Designing a minibinder against a GNAT family N-acetyltransferase

The target was a GNAT family N-acetyltransferase from Burkholderiaceae, with this sequence: MERIEVETGDWTRLGADAARIRDAVFVREQRIAPELELDEEDPLAHHAVAYLVRGEGGDDRGTRHAVGTARLLAGATIGRLSVLPEARGRGIGTRVLGALVAEAAARGEARVTLYAQPAAVPFYRQRGFDIVGEPFDTAGVIHVEMARAP

The 80-residue binder started out as: SIEDLPPEEQIEELAGEFARKFRFLYDEEVLERIRESLKKEMREALERMEEPGEEFLEEARKILKRGARDLLDSDPGFKD

A model of the two together, with the target as the first chain:
């Protein structure tokens, strides 16, 4: 049985894996134009990447592959949460989100925020985020701000 | 070339092109709202300019870049 391991760190260390996952989800699956996925916030952000690890213990971790990611921007905003289609249904999004909430706590942040489109609100609510204020329209799409304590 | 079009045609083309980049994620009703929202914002920017020209296209591109960032930062189509 594969196990889930989550790493957190900067773009230099985790960026190749994070970028690969985001390309698979936003560009290849959702067919969003690749140039729109480019973001200059990535080098400034803290990242989490979840891995499925298969293999024996000891001095070699066996094989692993990156399957989920998200980022924490300055000001404690989480975004770009994505999980590879083949890895869904295993709680990977929850683990990645939890790692970044823990990072915000370690940094002394009073709260963590994110912006969700309506379909994702139940997922975040079940993970301790509450709606803040009224829904708003951005670029023609309804958004909801959500927040929690770390 | 888009530079050769009148501003109102530039707005239509840019908003249409932007919305099409999301055509596999959103249905036509949402895409229409995206087009109209961006056209409105670009028209308002145009009305504030005395000599639009290249300055308008630069501002329009900033509007579109900001729109894309806002849409992607909210994890469109997220599935756990």
């Amino acid at each position: 049985m594969e196990r889930i391991e989550v790493e957190t760190g900067d773009w230099t260390r985790l960026g190749a894996d994070a970028a690969r996952i985001r390309d698979a989800v936003f560009v290849r699956e959702q067919r969003i134009a690749p140039e729109l996925e480019l973001d200059e916030e990535d080098p400034l952000a803290h990242h989490a990447v979840a891995y499925l690890v298969r293999g024996e213990g000891g001095d070699d971790r066996g094989t692993r592959h990156a399957v989920g990611t998200a980022r924490l921007l300055a000001g404690a905003t989480i975004g770009r949460l994505s999980v590879l289609p083949e890895a869904r249904g295993r709680g990977i999004g929850t683990r990645v989100l939890g790692a970044l909430v823990a990072e915000a706590a370690a940094r002394g942040e009073a709260r963590v925020t994110l912006y969700a489109q309506p379909a994702a609100v139940p997922f975040y609510r079940q993970r301790g985020f509450d709606i803040v204020g009224e829904p708003f329209d951005t670029a023609g799409v309804i958004h909801v701000e959500m927040a929690r304590a770390p | 070339s888009i530079e050769d079009l009148p501003p109102e045609e530039q707005i239509e083309e840019l908003a249409g092109e932007f919305a099409r980049k999301f055509r596999f994620l959103y249905d036509e009703e949402v895409l229409e709202r995206i087009r109209e929202s961006l056209k409105k914002e670009m028209r308002e920017a145009l009305e504030r300019m005395e000599e639009p020209g290249e300055e308008f296209l630069e501002e329009a591109r900033k509007i579109l870049k900001r729109g894309a960032r806002d849409l992607l930062d909210s994890d469109p189509g997220f599935k756990d």

Every structure and binding outcome here came from computer prediction, and nothing was measured at the bench.

The first trial made two replacements in the binder, I34Y and D70T, and predicted binding was greatly reduced. I34 had rested on target V141, while D70 lay against target T138 and hydrogen-bonded through its backbone to H143. The variant could not be placed reliably, so crowding by the larger tyrosine is only a guess. The starting design remained the baseline.

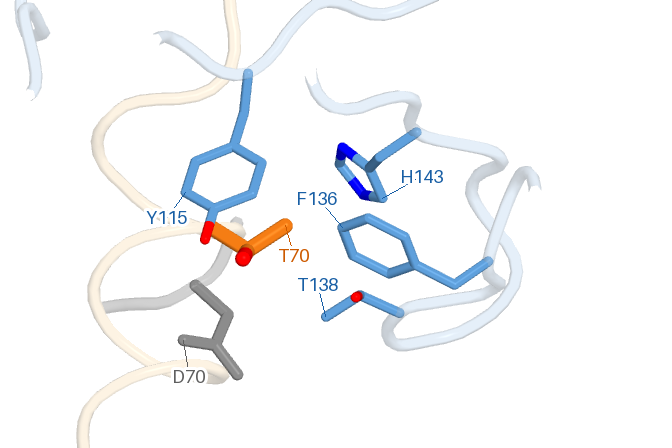
Binder replacement D70T, with the old side chain in gray, the new in orange, and target Y115, F136, T138 and H143 in blue. Throughout, dashed lines are the polar contacts of just the one model drawn; the discussion ignores those that don't recur across predictions.

Trial two combined D70E, L71E, D75L and P76V, and came out far behind in the prediction. Binder L71 had covered target A139 and V141, D75 had hydrogen-bonded to target R80, L81 and Y124, and P76's backbone to target Q30. No dependable complex emerged, though putting a charge on L71's nonpolar patch was plausibly costly.

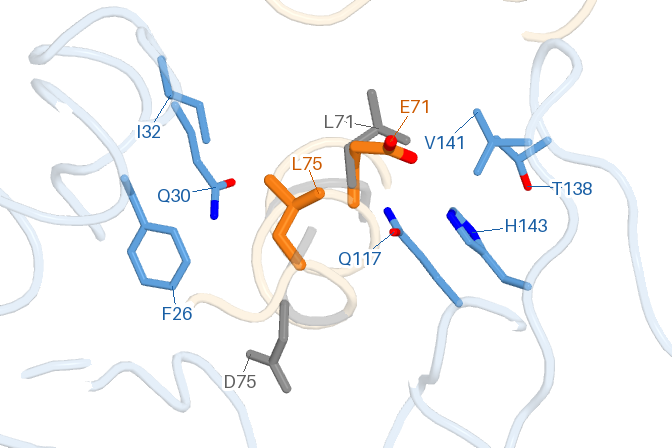
D75L and L71E, shown with target F26, Q30, T138 and V141.

A68V, R69D and D75E came next, and together were expected to hurt badly. Binder A68 had sat against target L36, and R69 had grazed the target's acidic D39 and E41. An aspartate there might be repelled, but the new arrangement was too uncertain to say.

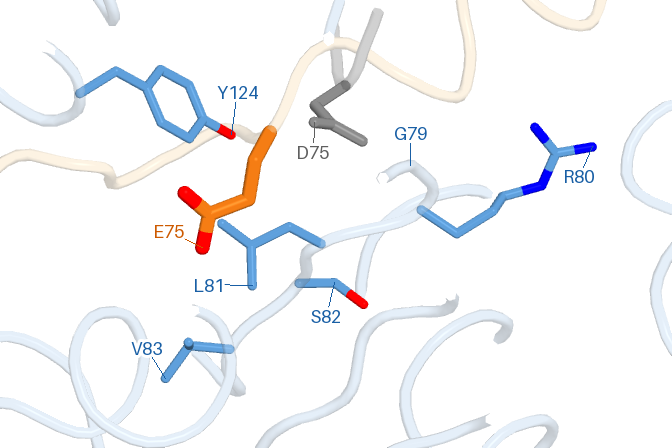
D75E beside target R80, L81, S82 and Y124.

With S37Y and P76T, in trial four, predicted binding was reduced. The tyrosine spread over target T138, A139 and G140 but gave up serine's hydrogen bond to the G140 backbone. The threonine touched target Q117, and proline's backbone bond to target Q30 was gone. Either lost bond may have mattered.

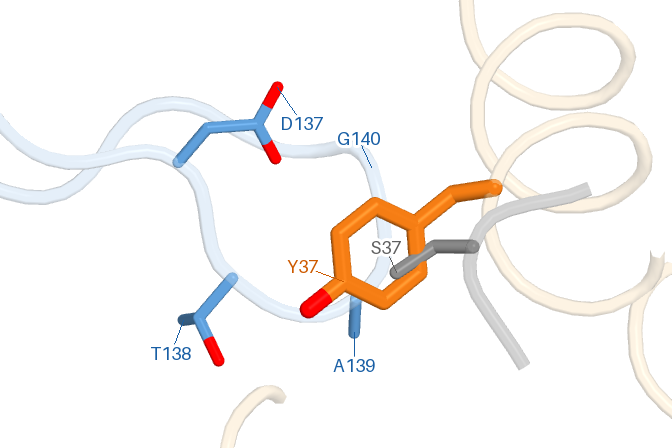
S37Y along the target stretch from D137 to G140.

Trial five paired L25V with K79M and came out far ahead in the prediction, becoming the baseline. Binder position 25 shifted from target Q30 to the nonpolar I32. K79 had held a positive charge near target R88; methionine instead lay against target A119 and A120, its backbone hydrogen-bonding to R88. Trading repulsion for nonpolar contact is an appealing explanation, although neither replacement was tested alone.

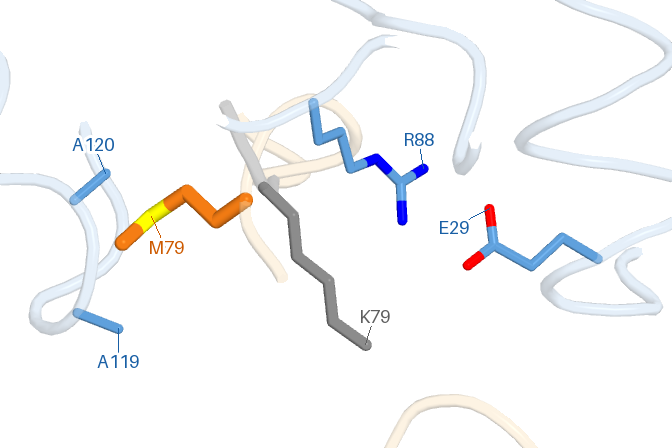
K79M with target E29, R88, A119 and A120.

On that baseline, R69Y and L72I sharply reduced predicted binding. The tyrosine touched target D39 and E41 but could not replace arginine's salt bridge to E41. The isoleucine kept target I32 and R80 and reached L36, while losing F26 and E37. Its earlier branching may suit that hollow less well than leucine's shape.

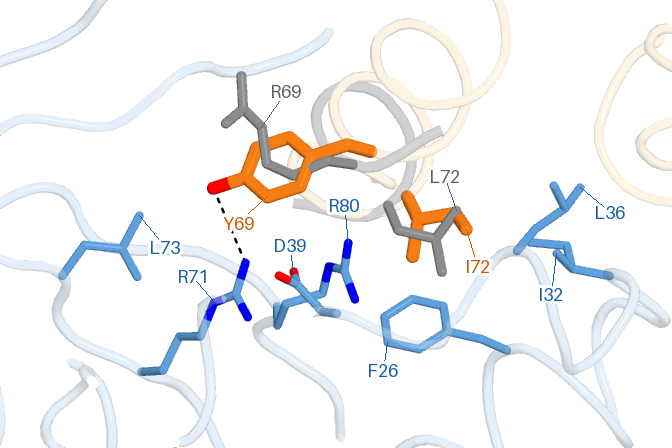
L72I and R69Y among target F26, I32, L36, D39 and R80.

Trial seven, F24K, Y26K and V30Y, was also expected to hurt a great deal. F24 had leaned on target R31, and Y26 had hydrogen-bonded to target Q117 while covering V141. Neither lysine found a firm partner. The new Y30 did reach target V141, apparently without making up the difference.

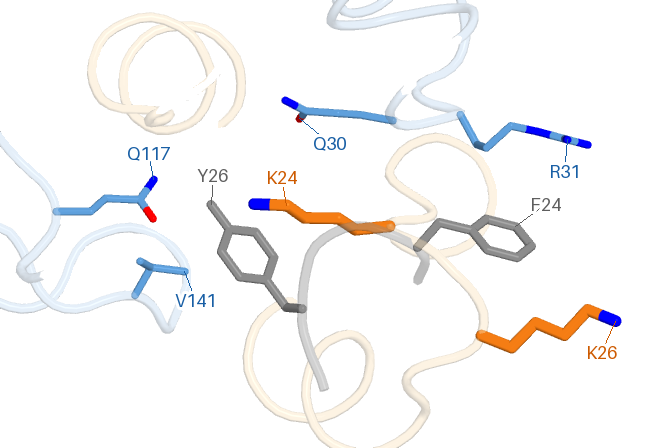
F24K and Y26K near target Q30, R31, Q117 and V141.

F22Q, I34V, K65H and D75E left the eighth variant far behind in the prediction. In the baseline, F22 met target I32 and L36, I34 met target G140 and V141, K65 paired with target E40, and D75 hydrogen-bonded to target Q30. With no trustworthy placement afterward, the contacts cannot single out a cause.

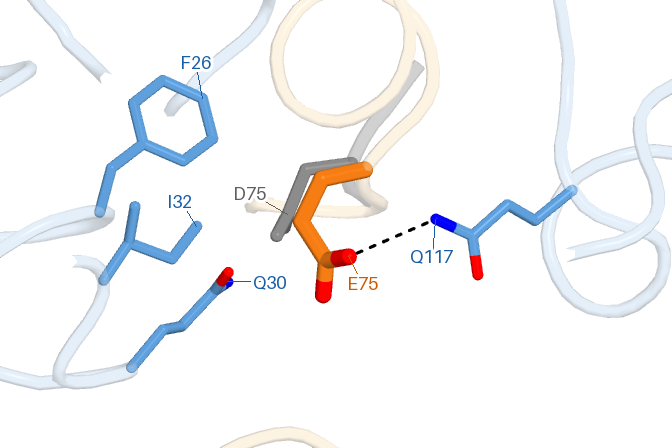
D75E with target F26, Q30, I32 and Q117.

In trial nine, V30Q, R33K and G77A improved predicted binding, and all three joined the baseline. The binder's new glutamine hydrogen-bonded to the backbone of target G140, which valine had only brushed, while K33 largely withdrew from G140. A77 kept glycine's backbone bonds to target V83 and R88 and added contact with F26 and S82. Its methyl group may fill a small gap, though the glutamine could equally explain the gain.

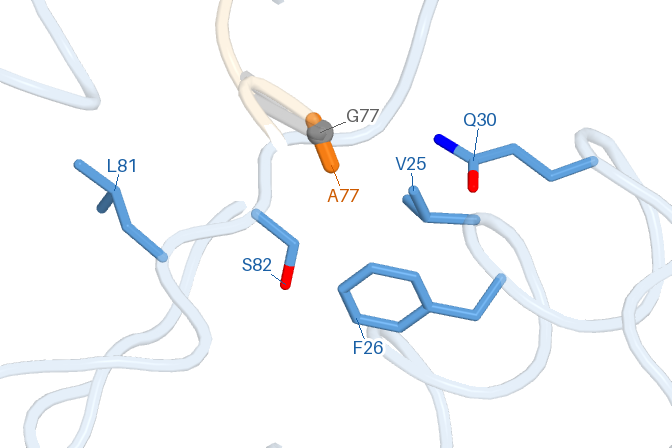
G77A beside target V25, F26, L81 and S82.

Then came F24H, I34R and L72I, and predicted binding fell steeply. These altered the binder's contact with target R31, put a charge where isoleucine had met target G140 and V141, and reshaped the side chain lying among target F26, I32, L36 and R80. The modelled complex was too uncertain to read new contacts from.

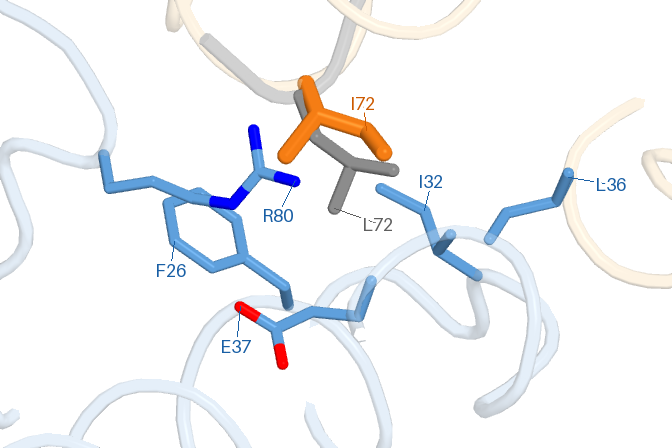
L72I amid target F26, I32, L36, E37 and R80.

Trial eleven brought V25R, I34F and A77V, a set expected to hurt severely. The arginine hydrogen-bonded to target Q30 but left I32, and the phenylalanine moved off target V141 toward A139. V77 lost both backbone bonds, to target V83 and R88, along with its contacts on F26 and S82. That suggests room for alanine but not for a branched side chain.

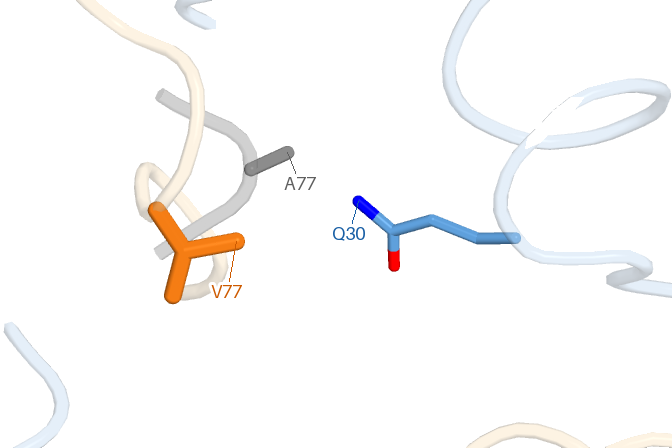
A77V near target Q30, with the old binder overlaid on the new pose.

The twelfth trial, K21S, F24V, D70A and D75N, came out ahead in the prediction and became the baseline. Serine gave up lysine's salt bridge to target E35. V24 touched target Q30 as well as R31, A70 stayed on target T138, and N75 kept both the contact with target F26 and the hydrogen bond to Q30. Elsewhere, binder F18 reached target L36. Shedding two acidic groups that lacked salt bridges to the target may have eased their burial, but the contacts offer no clear explanation.

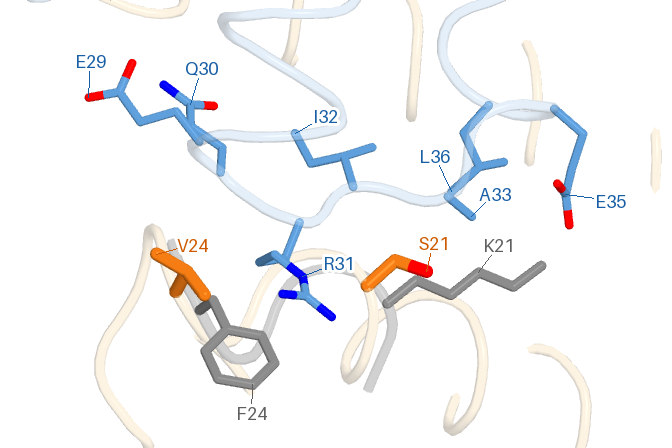
K21S and F24V facing target Q30, R31, I32, E35 and L36.

S21V with F78I, trial thirteen, reduced predicted binding. The valine gained contact with target I32 and L36. F78, however, had spanned target L81, S82, V83, F123 and Y124, and isoleucine reached only L81 and F123. This partly aromatic pocket probably prefers a broad ring.

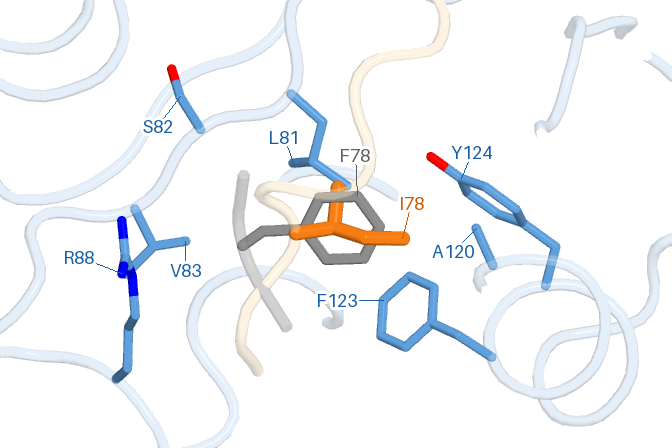
F78I with target L81, S82, V83, F123 and Y124.

Trial fourteen made Y26H, R69K, D73V and D80E, and fell far behind in the prediction. D73 had formed salt bridges with target R71 and R80 and bonded to the R80 backbone; valine lost all this and lay against target Y115, Q117 and H143. H26 lacked tyrosine's hydrogen bond to target Q117. K69 switched its salt bridge from target D39 to E41, and E80 moved from target R88 to G89 and F123. The lost polar anchors seem the likeliest cause.

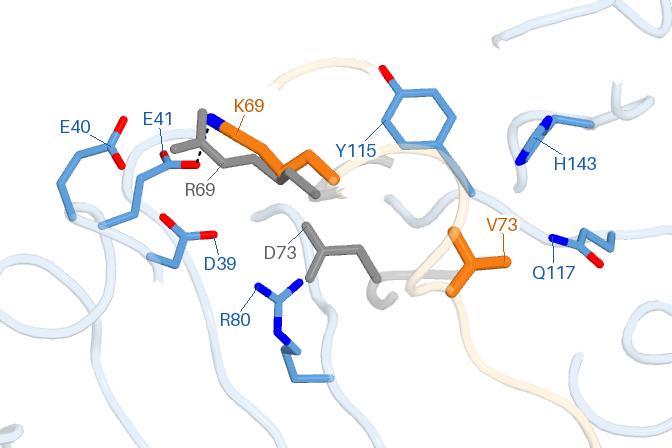
D73V and R69K with target D39, E41, R80, Y115 and H143.

R20G and N75L, in trial fifteen, left predicted binding essentially unchanged, and the baseline stood. Binder position 20 had no stable target contact either way. Leucine stayed against target F26 without asparagine's hydrogen bond to Q30, which suggests that bond was dispensable here.

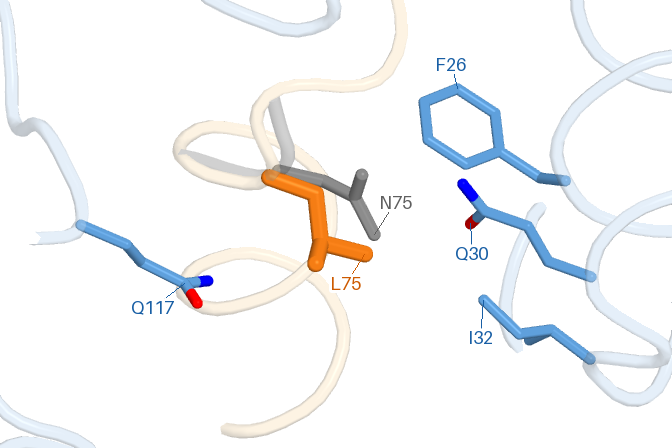
N75L beside target F26, Q30, I32 and Q117.

Trial sixteen tried S21K, Y26F and L38Y, which were expected to hurt substantially. Lysine recovered its salt bridge with target E35, and Y38 settled against target A139. The phenylalanine still covered target V141 but, lacking a hydroxyl, lost the bond to Q117. That loss may have outweighed the gains, as it accompanied every replacement of binder Y26.

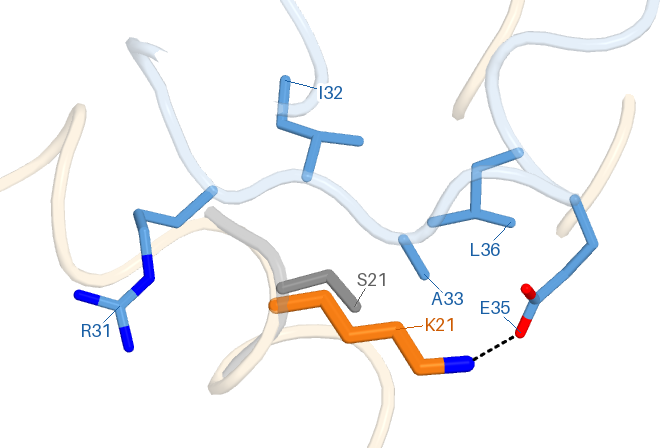
S21K near target I32, A33, E35 and L36.

The best design overall was therefore the one from trial twelve, far ahead of the start in predicted binding and with a confidently modelled interface. It carried K21S, F24V, L25V, V30Q, R33K, D70A, D75N, G77A and K79M.

Its sequence was: SIEDLPPEEQIEELAGEFARSFRVVYDEEQLEKIRESLKKEMREALERMEEPGEEFLEEARKILKRGARALLDSNPAFMD

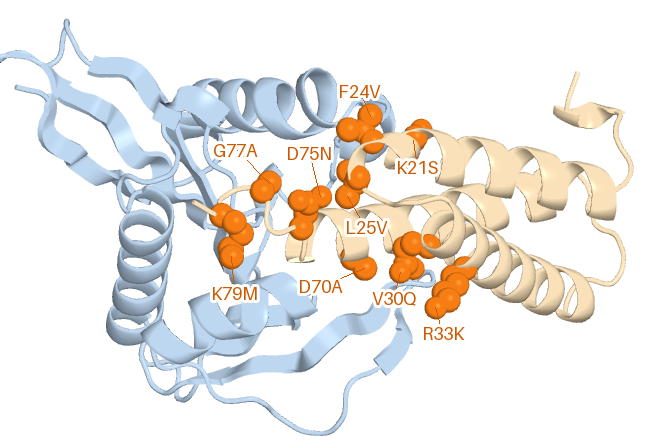
The whole final complex, with the target pale blue, the binder pale orange, and side chains changed from the start as orange spheres.

So what does this target want? Replacements always came in groups, so each preference is an inference. The predictions favor an interface carried by the binder's third helix and the loop after it: leucine at 72 against target F26, aspartate at 73 between target R71 and R80, and serine at 74 bonding to target Q117 and H143. They favor a small alanine at 77, with its backbone bonded to target V83 and R88, an aromatic ring at 78 beside target F123 and Y124, and an uncharged methionine at 79 by target A120. Binder position 75 accepted asparagine or leucine, and neither it nor position 70 needed a charge.

Around that core, the predictions favor tyrosine at binder position 26 for its bond to target Q117, glutamine at 30 reaching the target G140 backbone, and medium-sized nonpolar side chains at 34 and 71 over target V141. Valines at binder positions 24 and 25 suited the surface around target Q30 and R31. The predictions argue against a positive charge beside target R88, extra bulk at binder position 77, a smaller side chain at 78, and removing the polar groups of binder Y26 or D73. Every variant that replaced binder I34, R69 or L72 also fell far behind in the prediction.